# Side chains at the interface with a YCII-related protein

The target was a bacterial YCII-related domain-containing protein.

Target sequence: MTRPTFLYVLRLAANLQQDSAWTDRERGLVGAHFQYLKAATEAGQVLLAGRTNEPLDKTFGLVIFEADDESAARRFMEGDPAVKAGVMLATLHPYAVALKR

Starting binder: SNNFTPEQKAALEALHERVLAKLAKRENGPELVRAARNLYAYGQQQPFEPLLEMLERLEAGDEEAIEEIRIEFGFP

Co-folded model of the target and the binder:
């Protein structure tokens, strides 16, 4: 039995959709967020992570990952440094991988 | 917090400013400048040598380094 798959969708918090609103705290969390997902990808938990190549007010990220259940998936999403700090807002979705290469 | 020496901090800041100036002139300059600022803020919480090496590559116009920061540090 394969582990359930989930998706979380990331968007920049509304107050940070202009560069002038950023402080060094928020800037540093972007790298921490990337490293969180990189480690999870290397461990096999994240199947794919990426973002749209769009302006700040439209760009969004997708993280497709496995977890034992919805509660575990939510803990993983909320453990993302950018989500935890409120720099990015995230929604969690049960997900089915229909096709991949 | 890092334990960079005053000389290390000054060198990083001078290099960072030169990198920002170079990236601002490129196509997608605003995106690249944002990524470099995110890199710098994150990098100040990390060992000195990786940040220095990345900034040196960016100053040199290394296209691979530029794409790396765009991907890793350009999100929101």
């Amino acid at each position: 039995m394969t582990r359930p798959t989930f998706l979380y969708v990331l968007r920049l918090a509304a107050n940070l959709q202009q560069d002038s609103a950023w402080t060094d705290r928020e800037r540093g969390l972007v790298g921490a967020h990337f490293q969180y997902l990189k480690a999870a990808t290397e461990a096999g938990q994240v199947l794919l992570a990426g973002r749209t190549n769009e302006p700040l007010d439209k760009t969004f990220g997708l993280v497709i990952f496995e977890a034992d259940d919805e509660s575990a998936a939510r803990r993983f999403m909320e453990g993302d440094p950018a989500v935890k700090a409120g720099v990015m807002l995230a929604t969690l979705h049960p997900y089915a991988v229909a096709l991949k290469r | 917090s890092n334990n960079f020496t005053p000389e290390q901090k000054a060198a990083l800041e001078a290099l960072h400013e030169r990198v920002l100036a170079k990236l601002a002139k490129r196509e997608n300059g605003p995106e690249l400048v944002r990524a470099a600022r995110n890199l710098y803020a994150y990098g100040q919480q990390q060992p000195f040598e990786p940040l220095l090496e990345m900034l040196e590559r960016l100053e040199a116009g290394d296209e691979e380094a530029i794409e790396e920061i765009r991907i890793e540090f350009g999100f929101p």

All structures and changes in binding described here were predicted by a computational model, and none was measured.

## Binder helices 2 and 4

The first mutant put leucine in place of Ala41, a residue of binder helix 2 that rested against the target's Asp24 and Arg27. The predicted outcome for binding was a steep decline from the starting design, which remained the incumbent. The model could not place the mutant reliably on the target. Alanine offers only a methyl group, so the helices probably lay too close here to admit leucine.

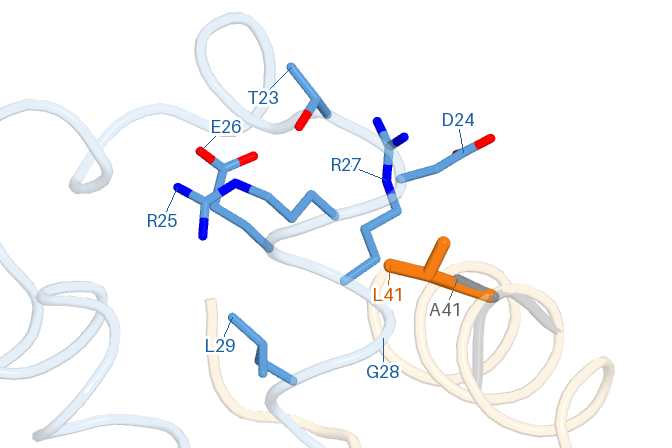
Leucine in place of Ala41, laid onto the earlier pose near target Asp24 and Arg27, with the old side chain gray, the new one orange and target residues blue. These views use one predicted model apiece and draw its polar contacts as dashes; the description keeps to bonds found in a majority of the models.

The next mutant had glutamate in place of Tyr42, lysine in place of Arg70 and phenylalanine in place of Ile71. Tyr42, on helix 2, had covered target Gly28, Gly31, Ala32 and Gln35. On helix 4, Arg70 had hydrogen-bonded to target Asn53 and, through a backbone bond, to Arg51, which Ile71 only grazed. Against the incumbent, modelled binding was judged far worse. No dependable pose emerged. Burying a charge against glycines could have been costly, as could losing arginine's hydrogen-bonding head.

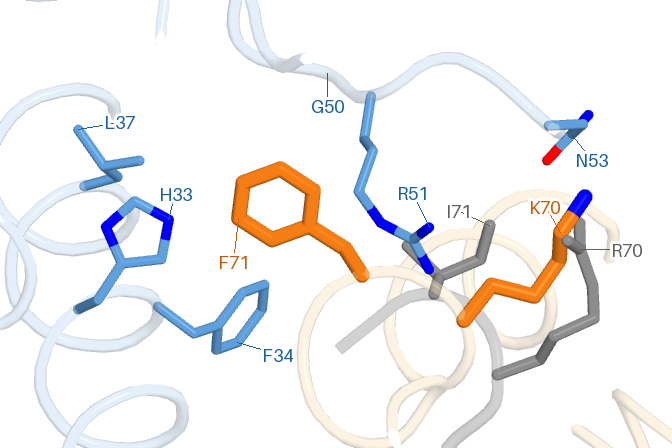
Phenylalanine in place of Ile71 and lysine in place of Arg70, near target Arg51 and Asn53.

Then came arginine in place of Tyr42, phenylalanine in place of Arg70 and proline in place of Gly74, a loop residue that brushed target Arg51. The prediction classed this mutant as strongly affinity-reducing. Its position on the target was uncertain. Phenylalanine has no side-chain hydrogen-bond donor and proline restricts the backbone, but neither effect could be separated from the loss of tyrosine.

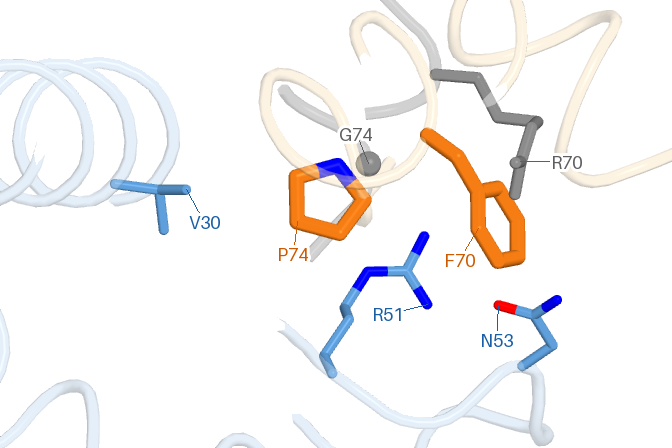
Phenylalanine in place of Arg70 and proline in place of Gly74, near target Val30, Arg51 and Asn53.

A single change followed: serine in place of Tyr42, the ring over target Gly28 and Gly31. The computed result was a large decline in binding, with no settled pose. Glycines leave a flat, exposed stretch on a helix, which an aromatic ring can cover. Serine kept a hydroxyl but was presumably too small for that job.

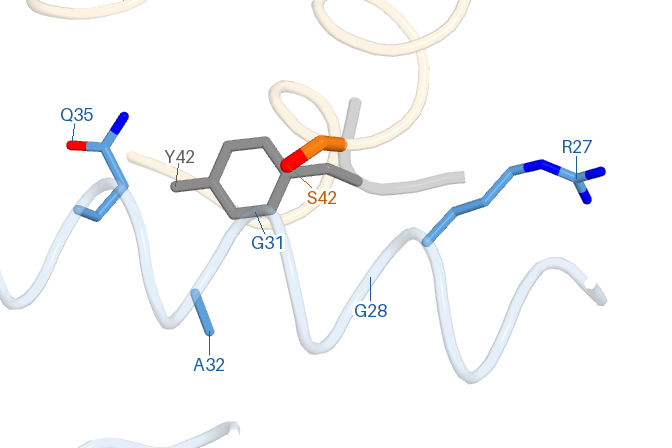
Serine in place of Tyr42, facing target Gly28, Gly31, Ala32 and Gln35.

Another mutant carried histidine in place of Arg37, a helix 2 residue in only glancing contact with target Arg27. Its predicted binding was much worse than the incumbent's, and the complex could not be modelled with confidence. So faint an original contact did not explain the loss.

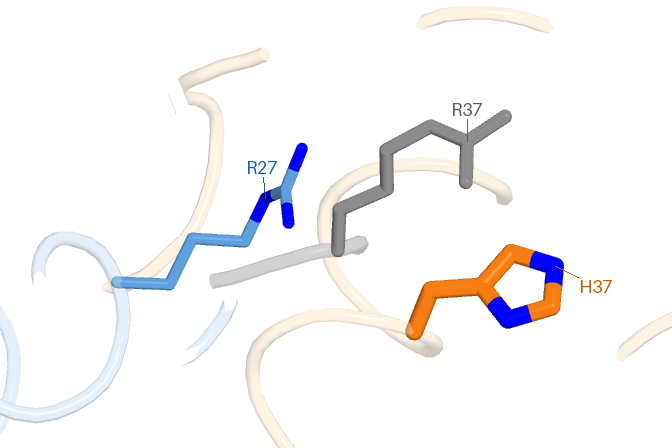
Histidine in place of Arg37, beside target Arg27.

On helix 4, histidine was put in place of Phe73, which had leaned on target Gly31. The model rated the mutation sharply affinity-reducing and found no convincing pose. In this starting design, a smaller, more polar ring may have covered the glycine less well.

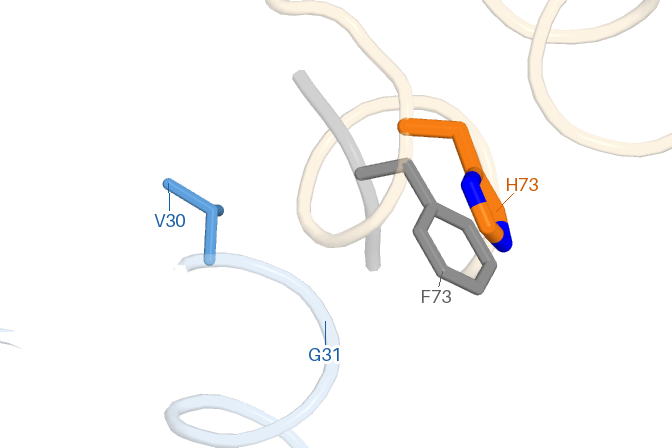
Histidine in place of Phe73, near target Val30 and Gly31.

Valine in place of Ala41 and tryptophan in place of Tyr42 were combined with leucine in place of Glu72, a helix 4 residue lying against target Phe34. The expected effect on binding was a major decline, with the pose unresolved. Enlarging both neighbors on helix 2 might have crowded the target's helix from Asp24 to Gln35, although the loss of glutamate could also have been responsible.

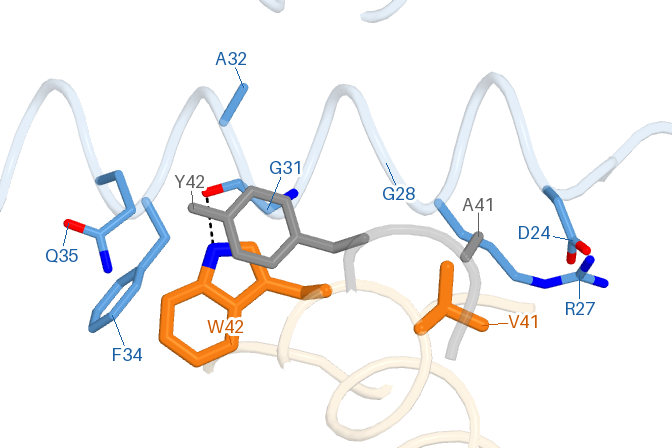
Tryptophan in place of Tyr42 and valine in place of Ala41, along the target helix from Asp24 to Gln35.

## The binder's tail and the neighboring helices

At the binder's C-terminus, isoleucine went in place of Pro76, which had only skimmed target Leu12, Arg51, Thr59 and Met88. Compared with the incumbent, predicted binding was better, and this mutant became the new incumbent. Ile76 made firm contact with Met88. Proline's ring folds back onto its own backbone, whereas isoleucine projects a branched hydrocarbon chain that probably reached this nonpolar patch more fully.

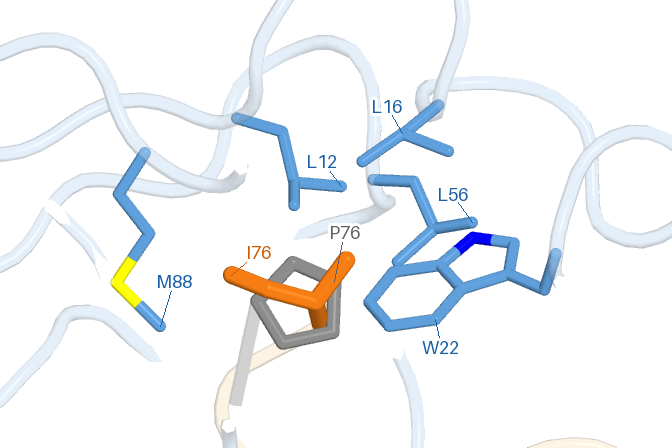
Isoleucine in place of Pro76, near target Leu12, Leu56 and Met88.

The Ile76 design next received glutamine in place of both Asn38 and Phe73, and leucine in place of Phe75. Asn38, on helix 2, had met target Arg27 and Val30, and Phe73 had met Gly31. In the tail, Phe75 had nestled against target Leu10, Arg51, Phe60 and Met88. The mutant was classed as heavily affinity-reducing in the model.

The binder shifted on the target. Gln38 now touched Val30 and Gly31, Gln73 formed a backbone hydrogen bond with Arg51, and Leu75 moved to target Phe34, Leu37, Ala49 and Gly50. Target Arg51 gained a backbone bond to binder Gly74 but lost its bond to binder Arg70 and its salt bridge to binder Glu31. The new contacts apparently did not repay those given up.

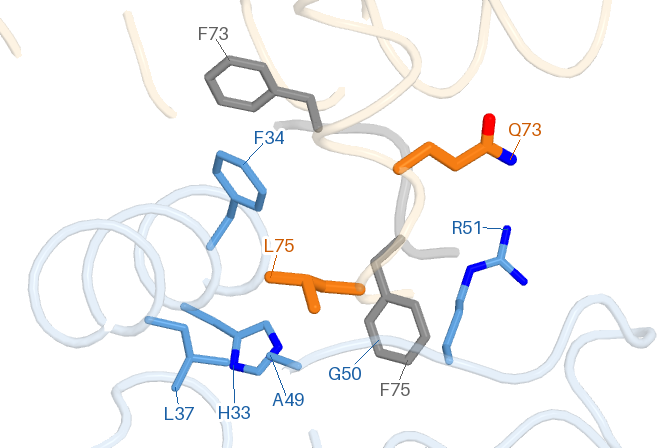
Leucine in place of Phe75 and glutamine in place of Phe73, near target Phe34, Leu37 and Arg51, with the old binder laid onto the new pose.

Another set comprised tryptophan in place of Tyr42, leucine in place of Phe73 and aspartate in place of Gly74. In the incumbent, Tyr42 lay on target Gly31 and Ala32, Phe73 lay on Gly31, and Gly74 was at the edge of Arg51. The predicted outcome was a severe decline in binding.

Trp42 spread from target Gly28 to Gln35, while Leu73 scarcely reached Val30 and Gly31. Asp74 gained a backbone hydrogen bond with Arg51 as binder Ile71 lost one, and binder Arg37 approached the like charge of target Arg27. Broader coverage at position 42 was not enough, though no individual mutation could be blamed.

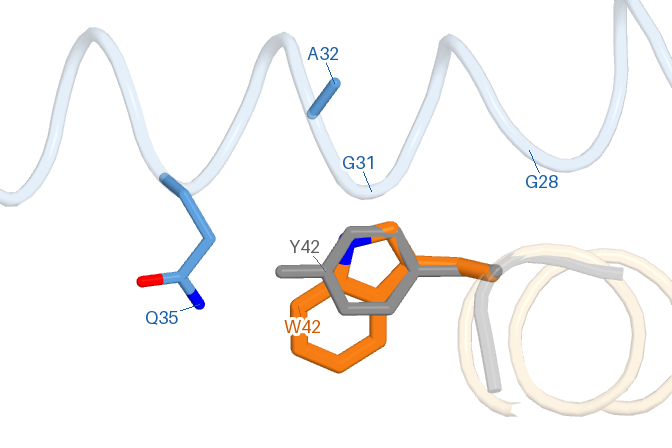
Tryptophan in place of Tyr42, over target Gly28, Gly31, Ala32 and Gln35.

Methionine in place of Asn38, the neighbor of target Arg27 and Val30, was tested alone. Its computed binding was judged far below the incumbent's. Met38 kept both contacts and added target Trp22, but the salt bridge between binder Glu31 and target Arg51 disappeared. The longer chain may have disturbed the fit enough to break that pair.

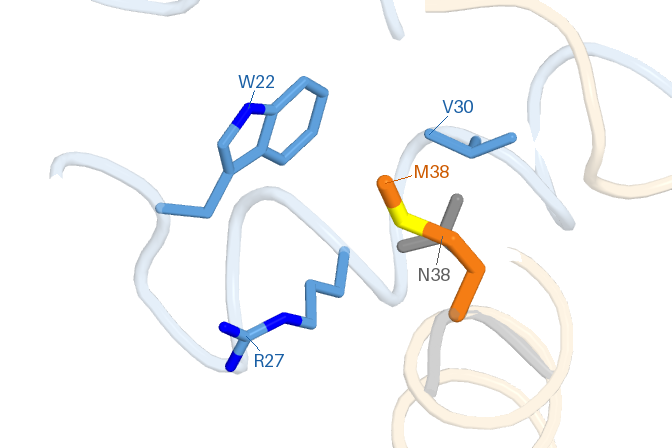
Methionine in place of Asn38, among target Trp22, Arg27 and Val30.

The following mutant had methionine in place of Arg34, isoleucine in place of Tyr42 and tyrosine in place of Phe75. Arg34, on helix 2, had formed a salt bridge with target Asp19 and touched Leu56. Tyr42 had covered target Gly31 and Ala32, and Phe75 had occupied the patch around Leu10 and Met88. The combination was predicted to be strongly affinity-reducing.

Met34 lay against target Asp19, Trp22 and Leu56, Ile42 against Arg27 and Gly31, and Tyr75 against Leu56 and Thr59. Binder Asn38 gained a hydrogen bond to Arg27 but left Val30, and binder Phe73 left Gly31. Losing the ring at 42 and displacing the ring at 75 were both plausible causes.

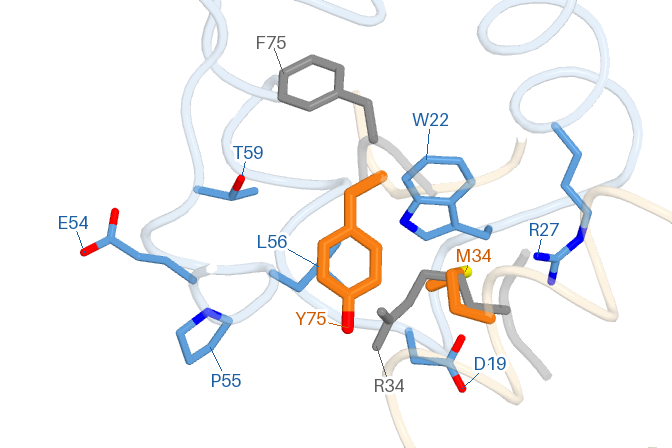
Tyrosine in place of Phe75 and methionine in place of Arg34, near target Asp19, Trp22, Leu56 and Thr59.

Methionine in place of Arg34 was also tried with histidine in place of Phe73 and proline in place of Glu27. Arg34 had paired with target Asp19 and Phe73 had rested on Gly31, while Glu27, in a binder loop, had no lasting target contact. The predicted outcome for binding was an improvement, and all three mutations joined Ile76 in the new incumbent.

Met34 settled against target Asp19, Trp22 and Leu56, and binder Arg37 took over the salt bridge to Asp19, despite lying near target Arg27. His73 only brushed Val30 and Gly31, and Pro27 stayed clear of the target. Binder Asn38 lost contact with Val30, and binder Ile71 lost its backbone bond to Arg51. Adding nonpolar contact while retaining an ion pair may have helped, but no mutation could be credited alone. His73 had fared badly by itself in the starting design, so its effect seemed to depend on context.

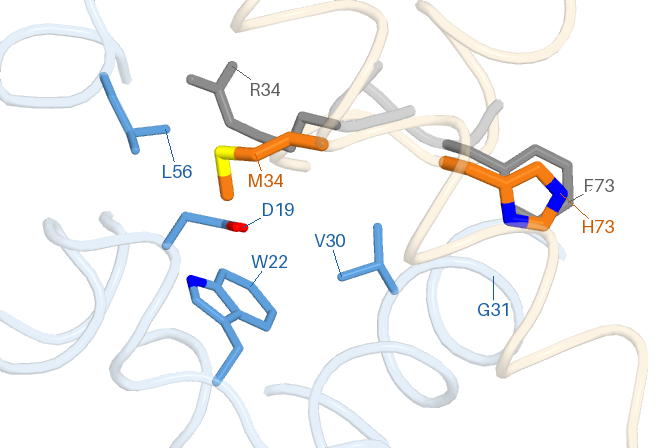
Methionine in place of Arg34 and histidine in place of Phe73, near target Asp19, Trp22, Val30, Gly31 and Leu56.

## Around target Phe34, Met88 and Gly31

In this incumbent, lysine was put in place of Glu72, which still lay against target Phe34. Modelled binding was judged worse. Lys72 kept that contact, suggesting that its long chain fitted but the reversed charge was less suitable.

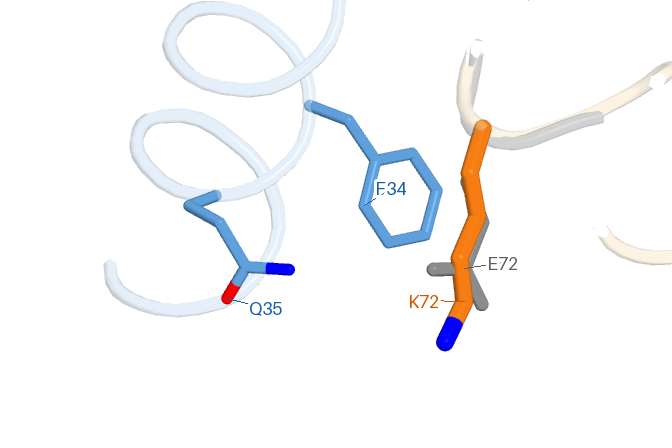
Lysine in place of Glu72, beside target Phe34 and Gln35.

Phenylalanine in place of Glu72 set a ring opposite the same target Phe34. The prediction classed it as greatly affinity-reducing, and no reliable pose was found. An aromatic neighbor did not guarantee stacking, and the site may have needed a flexible chain with a polar tip.

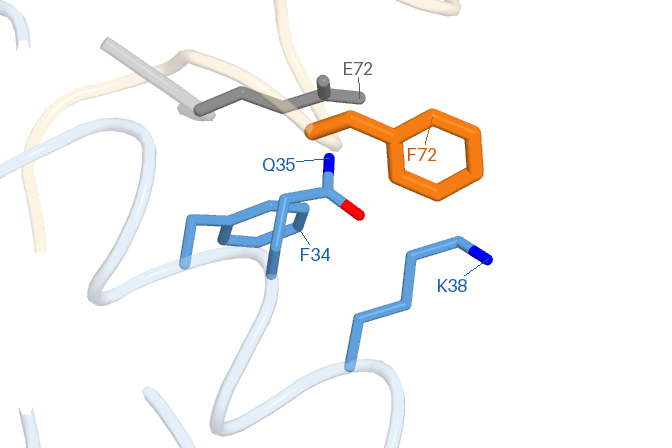
Phenylalanine in place of Glu72, near target Phe34, Gln35 and Lys38.

Next came aspartate in place of Ala41 and methionine in place of both His73 and Phe75. Ala41 had abutted target Asp24 and Arg27, and His73 had grazed Val30 and Gly31. Phe75, in this incumbent, had contacted target Arg11, Leu12, Thr59 and Met88. The computed outcome was a steep decline in binding, without a trustworthy pose. Aspartate could have crowded and repelled Asp24, and the loss of the tail's ring may have added to the cost.

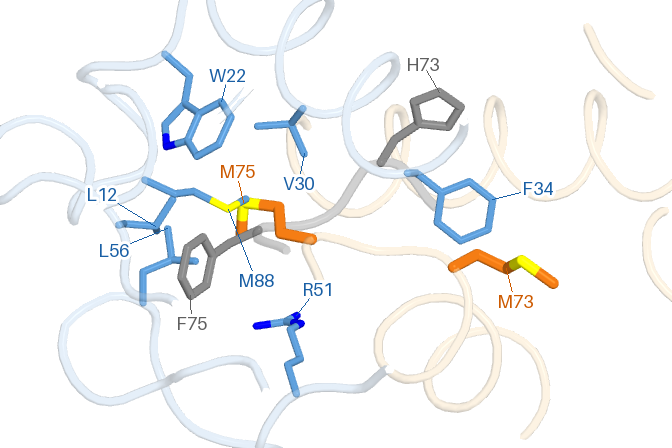
Methionine in place of both Phe75 and His73, near target Leu12, Val30, Arg51 and Met88.

Leucine in place of Glu72, the partner of target Phe34, was then examined on its own. Predicted binding was far worse than the incumbent's, and the model could not settle on a complex. Both nonpolar replacements had now fared very poorly, while lysine had preserved the contact. That pattern suggested a partly exposed site suited to a long, charged side chain.

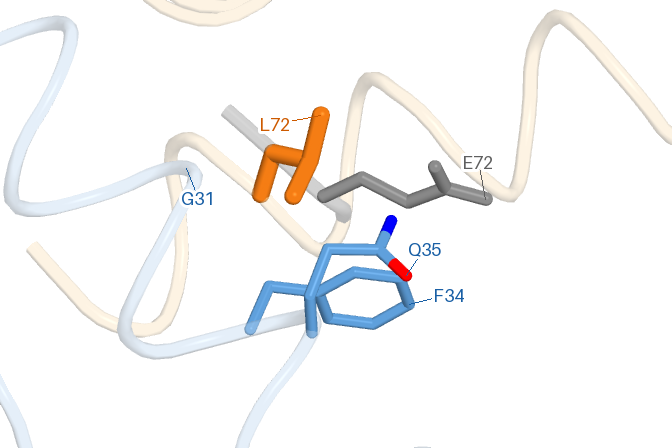
Leucine in place of Glu72, near target Gly31, Phe34 and Gln35.

In the tail, phenylalanine went in place of Ile76, which by now sat against target Leu10, Arg51, Gly61 and Met88. The mutant was classed as roughly affinity-neutral in the prediction, so isoleucine stayed. Phe76 contacted target Leu12 and Leu56 instead, apparently exchanging one nonpolar surface for another of similar value.

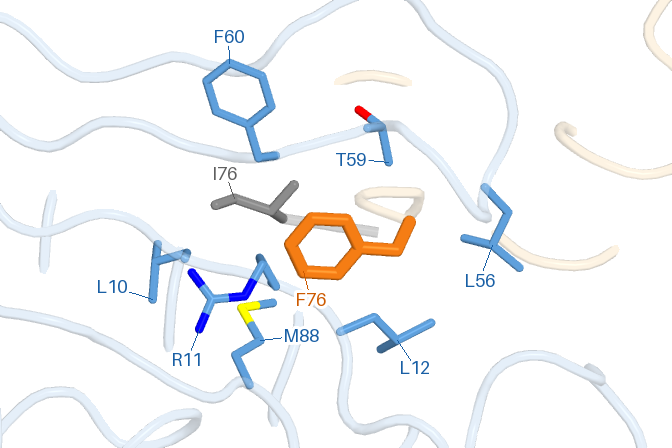
Phenylalanine in place of Ile76, near target Leu10, Leu12, Leu56 and Met88, with the old binder laid onto the new pose.

On helix 2, leucine was put in place of Tyr42, which covered target Gly28, Gly31 and Ala32. The expected outcome for binding was a large decline, and the pose was left uncertain. Hydrophobicity alone seemed insufficient, probably because a branched chain could not lie across the glycines as tyrosine's flat ring did.

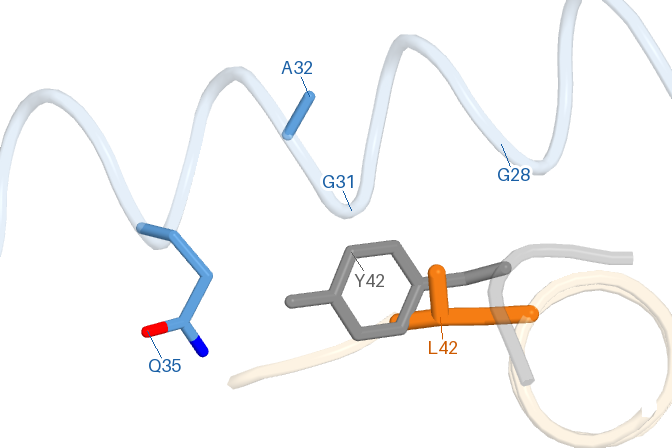
Leucine in place of Tyr42, facing target Gly28, Gly31, Ala32 and Gln35.

## The whole interface

The best design carried proline in place of Glu27, methionine in place of Arg34, histidine in place of Phe73 and isoleucine in place of Pro76. It was predicted to bind far better than the starting design, with a confidently modelled interface.

Final binder: SNNFTPEQKAALEALHERVLAKLAKRPNGPELVMAARNLYAYGQQQPFEPLLEMLERLEAGDEEAIEEIRIEHGFI

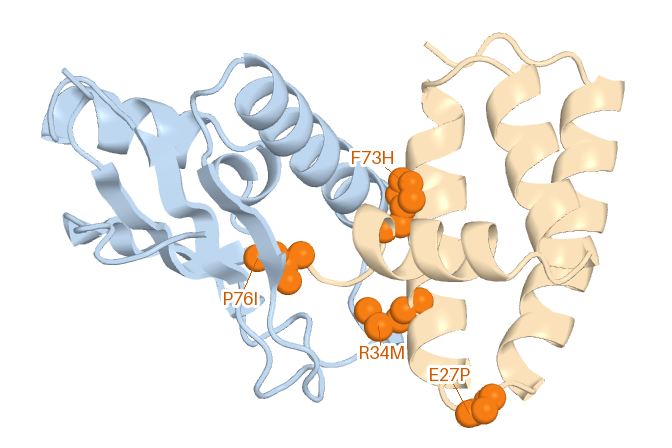
The final complex, with the target pale blue, the binder pale orange and the side chains that differ from the start as orange spheres.

Along the target helix bearing Asp24, Arg27 and Gly31, the predictions favored a small alanine at binder position 41, tyrosine at 42 and the short, polar asparagine at 38. Beside them, binder Met34 covered target Trp22 and Leu56 while binder Arg37 paired with Asp19, although methionine's benefit was never isolated.

Around target Arg51, the favored design kept a salt bridge from binder Glu31 and a backbone hydrogen bond from binder Arg70, which also bonded to Asn53. Against target Phe34, glutamate was preferred at position 72. The nonpolar patch around target Met88 suited a substantial hydrophobic residue at 76, either isoleucine or phenylalanine. It also held binder Phe75, which was replaced only alongside other mutations.

The predictions argued against extra bulk at 41, methionine at 38, histidine at 37, loss of the tyrosine at 42, and nonpolar or positive residues at 72. They also gave reason to avoid gaining contacts at the expense of the existing bonds to target Arg51.